A binder at this site must recognise several kinds of chemistry at once: acidic side chains, exposed nonpolar ones, and a strand whose backbone is available for hydrogen bonding. The target is a DUF190 domain-containing protein from Actinomycetes, and the binder is a nanobody. Every structure and binding outcome here comes from prediction, and none from measurement.

Target: MTPRALVPACRLTVTVLNRSRWKHTPLYVEILTRAKRYGLRNATVLRAVEGFGADGVVGTARVLGLGDRAPLMLVMTDEEPRISGFLDELDPLMEIESMVVERVHQVVVSVPGAGQQMQERA

Starting nanobody: QVQLQESGGGLVQPGGSLRLSCAASGSIFSINASGWYRQTPGNQRELVATINSRGRTYYADSLKGRFTISRENAENTVYLQMNSLKPEDTAIYYCKYLLSTRGNIIESYWGQGTQVTVSS

This is the structural model for those sequences.
Amino acid sequence: MTPRALVPACRLTVTVLNRSRWKHTPLYVEILTRAKRYGLRNATVLRAVEGFGADGVVGTARVLGLGDRAPLMLVMTDEEPRISGFLDELDPLMEIESMVVERVHQVVVSVPGAGQQMQERA
Amino acid sequence: QVQLQESGGGLVQPGGSLRLSCAASGSIFSINASGWYRQTPGNQRELVATINSRGRTYYADSLKGRFTISRENAENTVYLQMNSLKPEDTAIYYCKYLLSTRGNIIESYWGQGTQVTVSS
């Protein structure tokens, strides 16, 4: 009996600049805090070496003084309804560069004979 | 493919009122949020007010209740009603939208700015 299964899920990727803030808090910290408070399954912050957005200006951590515009990505995965609800919790964070929502499948390991579903975790 | 048209700025006396508007047009799938920023020479843009897709608003503390943000969904237009204007409100006002031109990518768009000048 193969204990692995593919279960539908939703992945949210939010891109912000390293320099972006909400009031006095780094924007990525604010978003991560909201994700944890909301109860998302997980959230991970990835720091980019370099990148650019809609303004075409390259931000890079490789050059002293240019890292403030380097992108950070927050990657969050949960069931679609929870991701959809969390999008409302990001308002009014207007300093977000972009948001992408993707349909994905999570690999889960079932306990043999238990029949547990992922959504029971909450 | 998205164009923002700001209007309603100009010269006004202290204590006066102005209503700014910003219409978004083009290939718009959905609007996540919109808002207003302002900028004085030599300073960074500062947030003034935002309104989300569900109508929830946020205002910068410095406004002390003198400004009201609203929107008209049928015309994709956001408004800023500015009352009791003071000389310190003199700035270029920019609208900003977070919107999608396709279903799964939301990006930010800026208006060109409109001048508001408050002087006697």
């Amino acid at each position: 009996m193969t204990p692995r299964a593919l279960v539908p899920a939703c992945r949210l990727t939010v891109t912000v600049l390293n320099r972006s803030r909400w009031k006095h808090t780094p924007l990525y910290v604010e978003i991560l805090t909201r994700a944890k408070r909301y109860g998302l399954r997980n959230a991970t912050v990835l720091r980019a070496v370099e990148g650019f957005g809609a303004d075409g200006v390259v931000g890079t951590a490789r050059v002293l003084g240019l890292g403030d515009r380097a992108p950070l990505m927050l990657v969050m995965t949960d069931e679609e309804p929870r991701i959809s609800g969390f999008l409302d919790e990001l308002d009014p964070l207007m300093e977000i560069e972009s948001m992408v929502v993707e349909r994905v499948h999570q690999v889960v390991v079932s306990v043999p004979g238990a029949g547990q579903q992922m959504q029971e975790r909450a | 493919q998205v164009q923002l048209q700001e209007s309603g700025g100009g010269l006004v006396q202290p204590g006066g009122s102005l209503r700014l508007s910003c219409a978004a047009s083009g290939s718009i799938f959905s609007i996540n949020a919109s808002g207003w920023y302002r900028q004085t020479p030599g300073n960074q843009r500062e947030l003034v007010a935002t309104i989300n897709s569900r109508g929830r608003t946020y205002y910068a503390d410095s406004l002390k209740g003198r400004f009201t943000i609203s929107r008209e969904n049928a015309e994709n237009t956001v408004y800023l009603q500015m009352n009791s204007l003071k000389p310190e409100d003199t700035a270029i006002y920019y609208c900003k939208y977070l919107l999608s031109t396709r279903g799964n990518i939301i990006e930010s768009y800026w208006g060109q700015g409109t001048q508001v000048t408050v002087s006697s």

Numbering runs sequentially along each chain, with no antibody scheme. Target residues are identified as such, and all others are the binder's. Each step modifies the reference, meaning the best design so far.

## Step 1: N104S and E107S

In CDR3, N104 pairs backbone to backbone with target V101, while E107 grazes target E97 and S98. For N104S with E107S, predicted binding is steady, and the reference stands. Both serines keep the same contacts, probably because neither contact depends much on the original side chain.

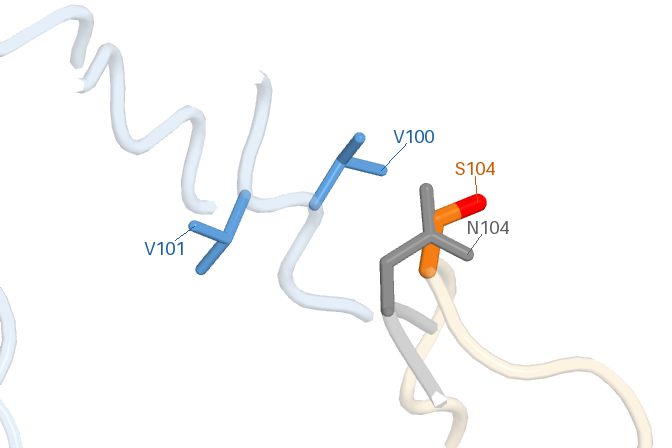
N104S beside target V100 and V101, with the old side chain gray, the new one orange and the target's residues blue. In every panel, a dashed line is a polar contact in that particular model; the text goes by what most predictions agree on, which may be fewer bonds.

## Step 2: G35L and K96W

G35 in CDR1 lies at the edge of target M94, while K96 in CDR3 packs against that methionine and hydrogen-bonds to its backbone. Predicted binding with G35L and K96W worsens sharply. No reliable pose emerges. Crowding around target M94 or loss of the lysine's bond could be responsible.

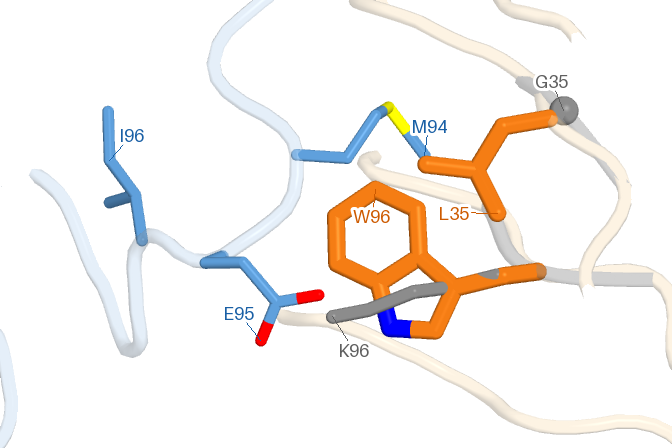
K96W and G35L, overlaid on the reference pose, near target M94, E95 and I96.

## Step 3: N52H and Y58K

In CDR2, N52 hydrogen-bonds to target D91, and Y58 rests against target W22 and P92. The computed verdict on N52H with Y58K is reduced binding. The pose becomes uncertain. Histidine may miss the amide's bonding geometry, and lysine lacks a flat face for the target's rings.

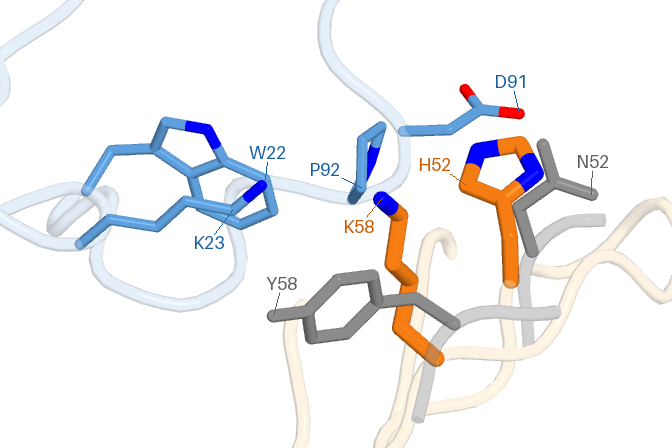
Y58K and N52H with target W22, K23, D91 and P92.

## Step 4: N32Y

N32 in CDR1 only brushes target M99. Once N32Y is introduced, the nanobody becomes a tighter binder in the model, and this is the new reference. Tyrosine packs against target L87 and M99 and hydrogen-bonds to that leucine's backbone. Its longer reach, nonpolar ring and polar tip appear to suit this patch.

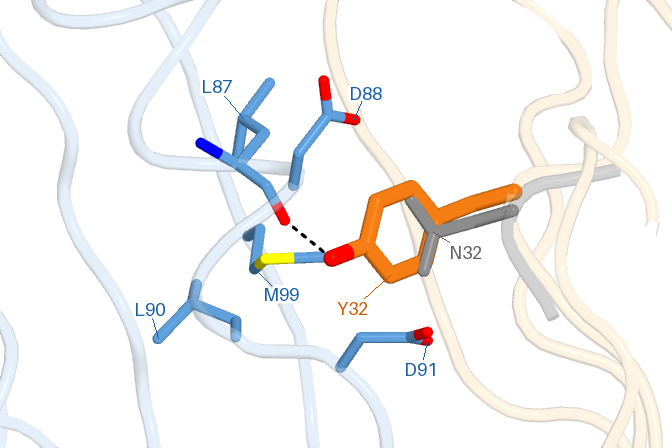
N32Y among target L87, D88, L90, D91 and M99.

## Step 5: Y58N

Y58, which covers target W22 and P92, becomes asparagine. With Y58N, the binder is predicted to grip the target less well. N58 only skims the tryptophan, and a salt bridge from R56 to target D91 disappears. The small amide probably cannot replace the ring's packing surface.

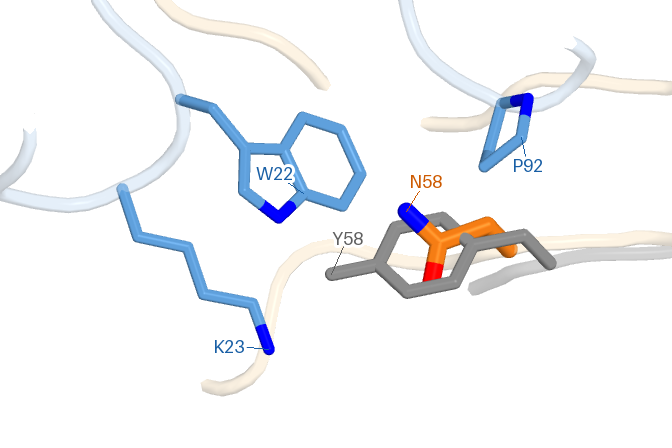
Y58N near target W22, K23 and P92.

## Step 6: A33R and I106V

A33 in CDR1 touches target M94, while I106 in CDR3 packs against target M99 and pairs with its backbone. Bearing A33R and I106V, the binder is expected to bind more strongly, and both changes enter the reference.

R33 lies along target D91, P92 and M94, forming a salt bridge to the aspartate and a hydrogen bond to the backbone of target L93. V106 keeps the isoleucine's contacts. The new interactions suggest that arginine supplies the gain, although neither change is tested alone.

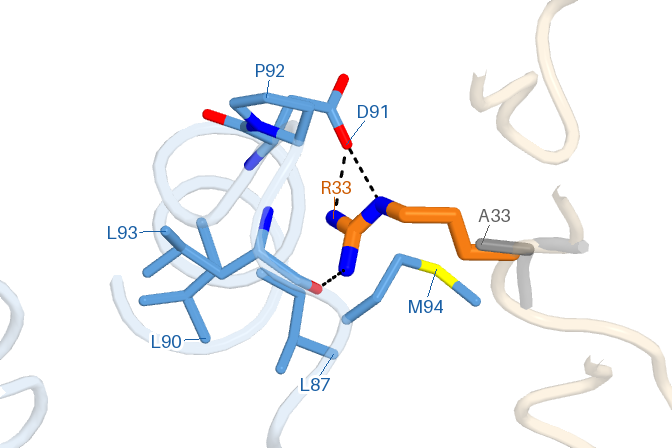
A33R with target L87, L90, D91, P92, L93 and M94.

## Step 7: Y32R and Y58F

Y32 bonds to target L87 and packs against it and target M99, while Y58 lies on target W22 and P92. For Y32R with Y58F, predicted binding is lower.

R32 keeps the hydrogen bond but no longer packs against the leucine, and F58 makes no lasting contact. R33 shifts its backbone bond from target L93 to D91, T50 leaves target P92, and R54 loses its salt bridge to target D88. Either change could cause this rearrangement.

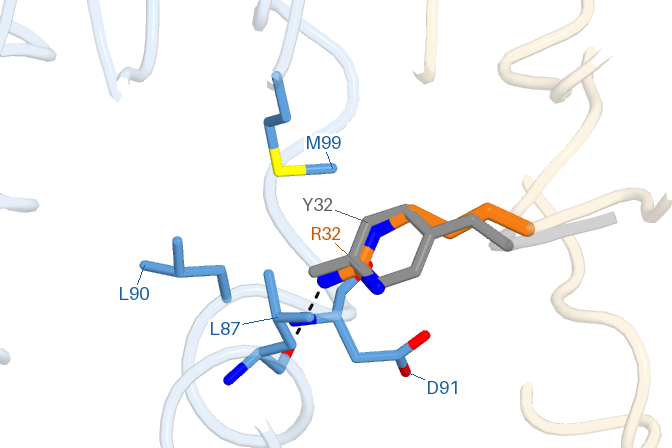
Y32R beside target L87, L90, D91 and M99.

## Step 8: G35R and R54Q

G35 sits just beside target M94, and R54 in CDR2 forms a salt bridge with target D88. Modelled binding with G35R and R54Q worsens greatly. No dependable pose is found. Arginine may not fit where glycine sat, and neutral glutamine cannot make the salt bridge.

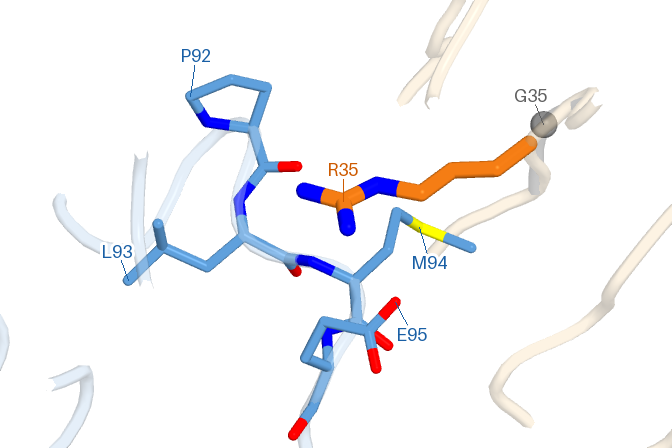
G35R, overlaid on the reference pose, near target P92, L93, M94 and E95.

## Step 9: N104T

N104 hydrogen-bonds to the backbone of target V101. The predicted verdict on N104T is reduced binding. T104 loses this bonding and only grazes target M99, V100 and V101. Since serine preserves the backbone pairing in step 1, threonine's branching near the main chain may be the difficulty.

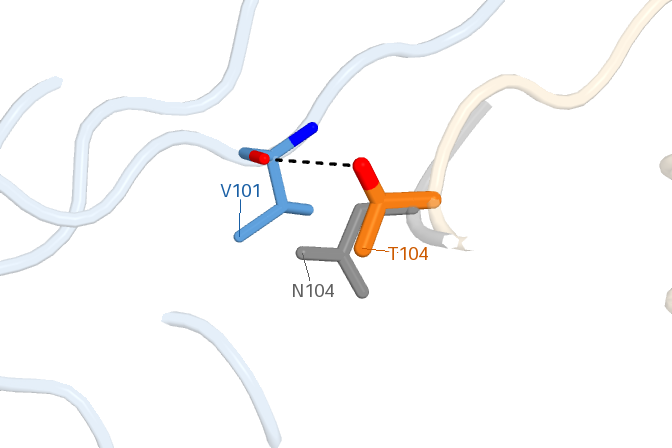
N104T beside target V101.

## Step 10: R54F and V106M

R54 pairs with the charge of target D88, and V106 with the backbone of target M99, against which it also packs. Once R54F and V106M are introduced, the nanobody is predicted to be a much weaker binder. Its placement is unresolved. Phenylalanine offers no countercharge, and the longer methionine may disturb the strand pairing.

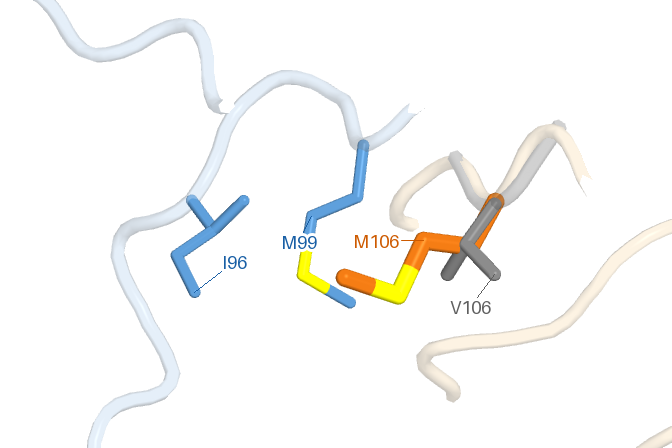
V106M, overlaid on the reference pose, with target I96 and M99.

## Step 11: S34R and R54F

S34 in CDR1 lightly touches target M94, and R54 bridges to target D88. With S34R and R54F, the modelled binder grips the target far worse. Again there is no trustworthy pose. The lost charge at 54, shared with steps 8 and 10, is a plausible cause, though R34 may also crowd its surroundings.

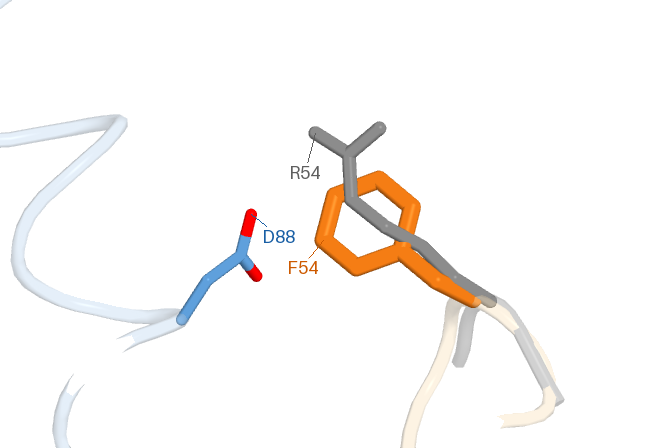
R54F, overlaid on the reference pose, beside target D88.

## Step 12: R33P and Y58N

R33 engages the target loop from D91 to M94, and Y58 contacts target W22 and P92. Bearing R33P and Y58N, the binder is predicted to bind much less strongly. No convincing pose remains. The drop exceeds that for Y58N alone in step 5, suggesting a further cost from proline, which removes the charge and constrains the backbone.

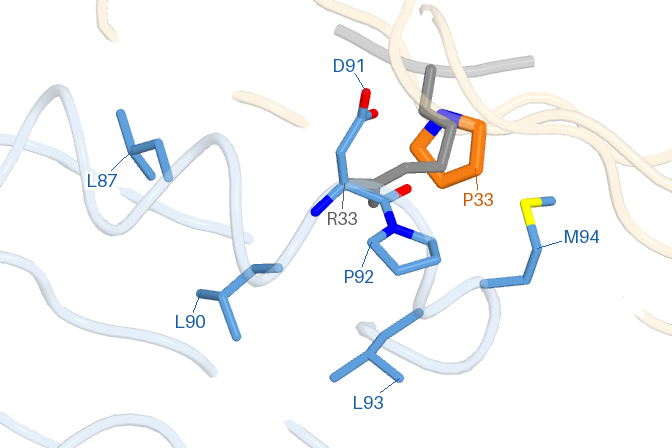
R33P with target L87, L90, D91, P92, L93 and M94.

## Step 13: R33W and S108F

R33 bonds to target D91 and L93, while S108 in CDR3 grazes target I96 and E97. For R33W with S108F, computed binding is far lower. The pose is undetermined. Tryptophan cannot replace arginine's salt bridge, and either new aromatic side chain might be hard to accommodate.

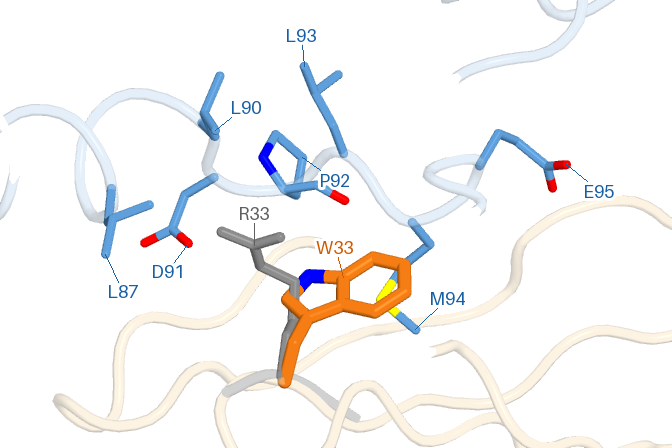
R33W, overlaid on the reference pose, with target L87, L90 and D91 through E95.

## Step 14: Y58S

Y58, lying against target W22 and P92, becomes serine. Predicted binding with Y58S worsens. S58 still touches the proline but leaves the tryptophan, and a new contact between L47 and target M94 does not compensate. As with asparagine, the side chain seems too small to span both rings.

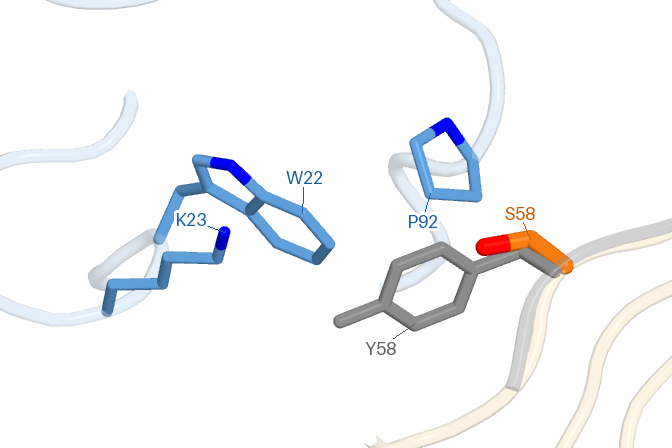
Y58S near target W22, K23 and P92.

## Step 15: R54K and S108P

R54 packs against target D88 and forms a salt bridge with it, while S108 has slight contact with target I96 and E97. The computed verdict on R54K with S108P is improved binding, and both join the reference. Lysine keeps the salt bridge without the packing, and proline now packs against target E97. Proline may also stiffen CDR3 usefully, but the two contributions cannot be separated.

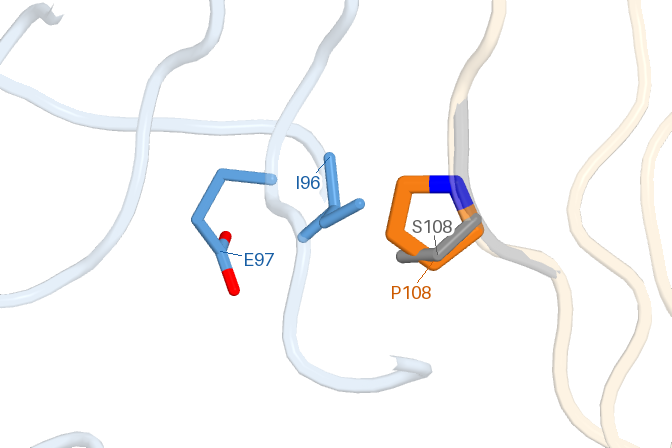
S108P beside target I96 and E97.

## Step 16: T50R and K96S

T50 in CDR2 packs against target P92 and M94, and K96 both touches that methionine and bonds to its backbone. Once T50R and K96S are introduced, the nanobody becomes a far weaker binder in the prediction. No credible pose results. Arginine may overfill the threonine's space, while serine probably falls short of the lysine's partner.

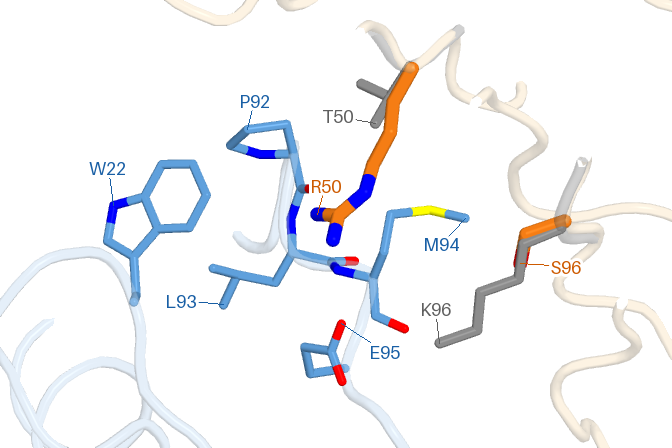
T50R and K96S, overlaid on the reference pose, with target W22, P92, L93, M94 and E95.

## The resulting design

The best design is the reference from step 15, carrying N32Y, A33R, R54K, I106V and S108P. Its modelled interface is confident, and its predicted binding is far better than the starting nanobody's.

Final nanobody: QVQLQESGGGLVQPGGSLRLSCAASGSIFSIYRSGWYRQTPGNQRELVATINSKGRTYYADSLKGRFTISRENAENTVYLQMNSLKPEDTAIYYCKYLLSTRGNIVEPYWGQGTQVTVSS

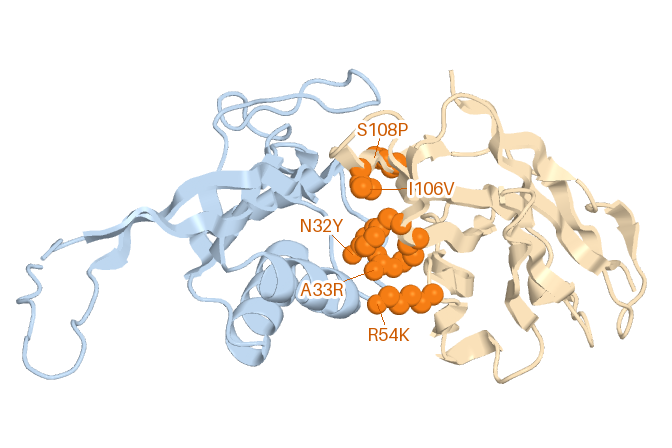
The whole final complex, with the target pale blue, the binder pale orange and side chains that differ from the start shown as orange spheres.

## What this target wants

The predictions favor positive charge facing the target's aspartates: arginine at 33 for D91, which N52 also hydrogen-bonds, and lysine or arginine at 54 for D88. They favor tyrosine at 32, against target L87 and M99, and at 58, against target W22 and P92. Small polar residues at 58 fare worse, and even phenylalanine is doubtful.

Target M94 is held by R33, Y37, T50, K96 and L98, with Y37 also bonding to target E95. Along target M99 to V101, the models favor backbone pairing through asparagine or serine at 104 and valine or isoleucine at 106. I105 packs against target V100, and P108 against target E97.

The predictions argue against threonine at 104. Less certainly, because the evidence comes from paired changes, they argue against bulk at 34, 35 or 50, replacing K96, and removing the charge at 33 or 54.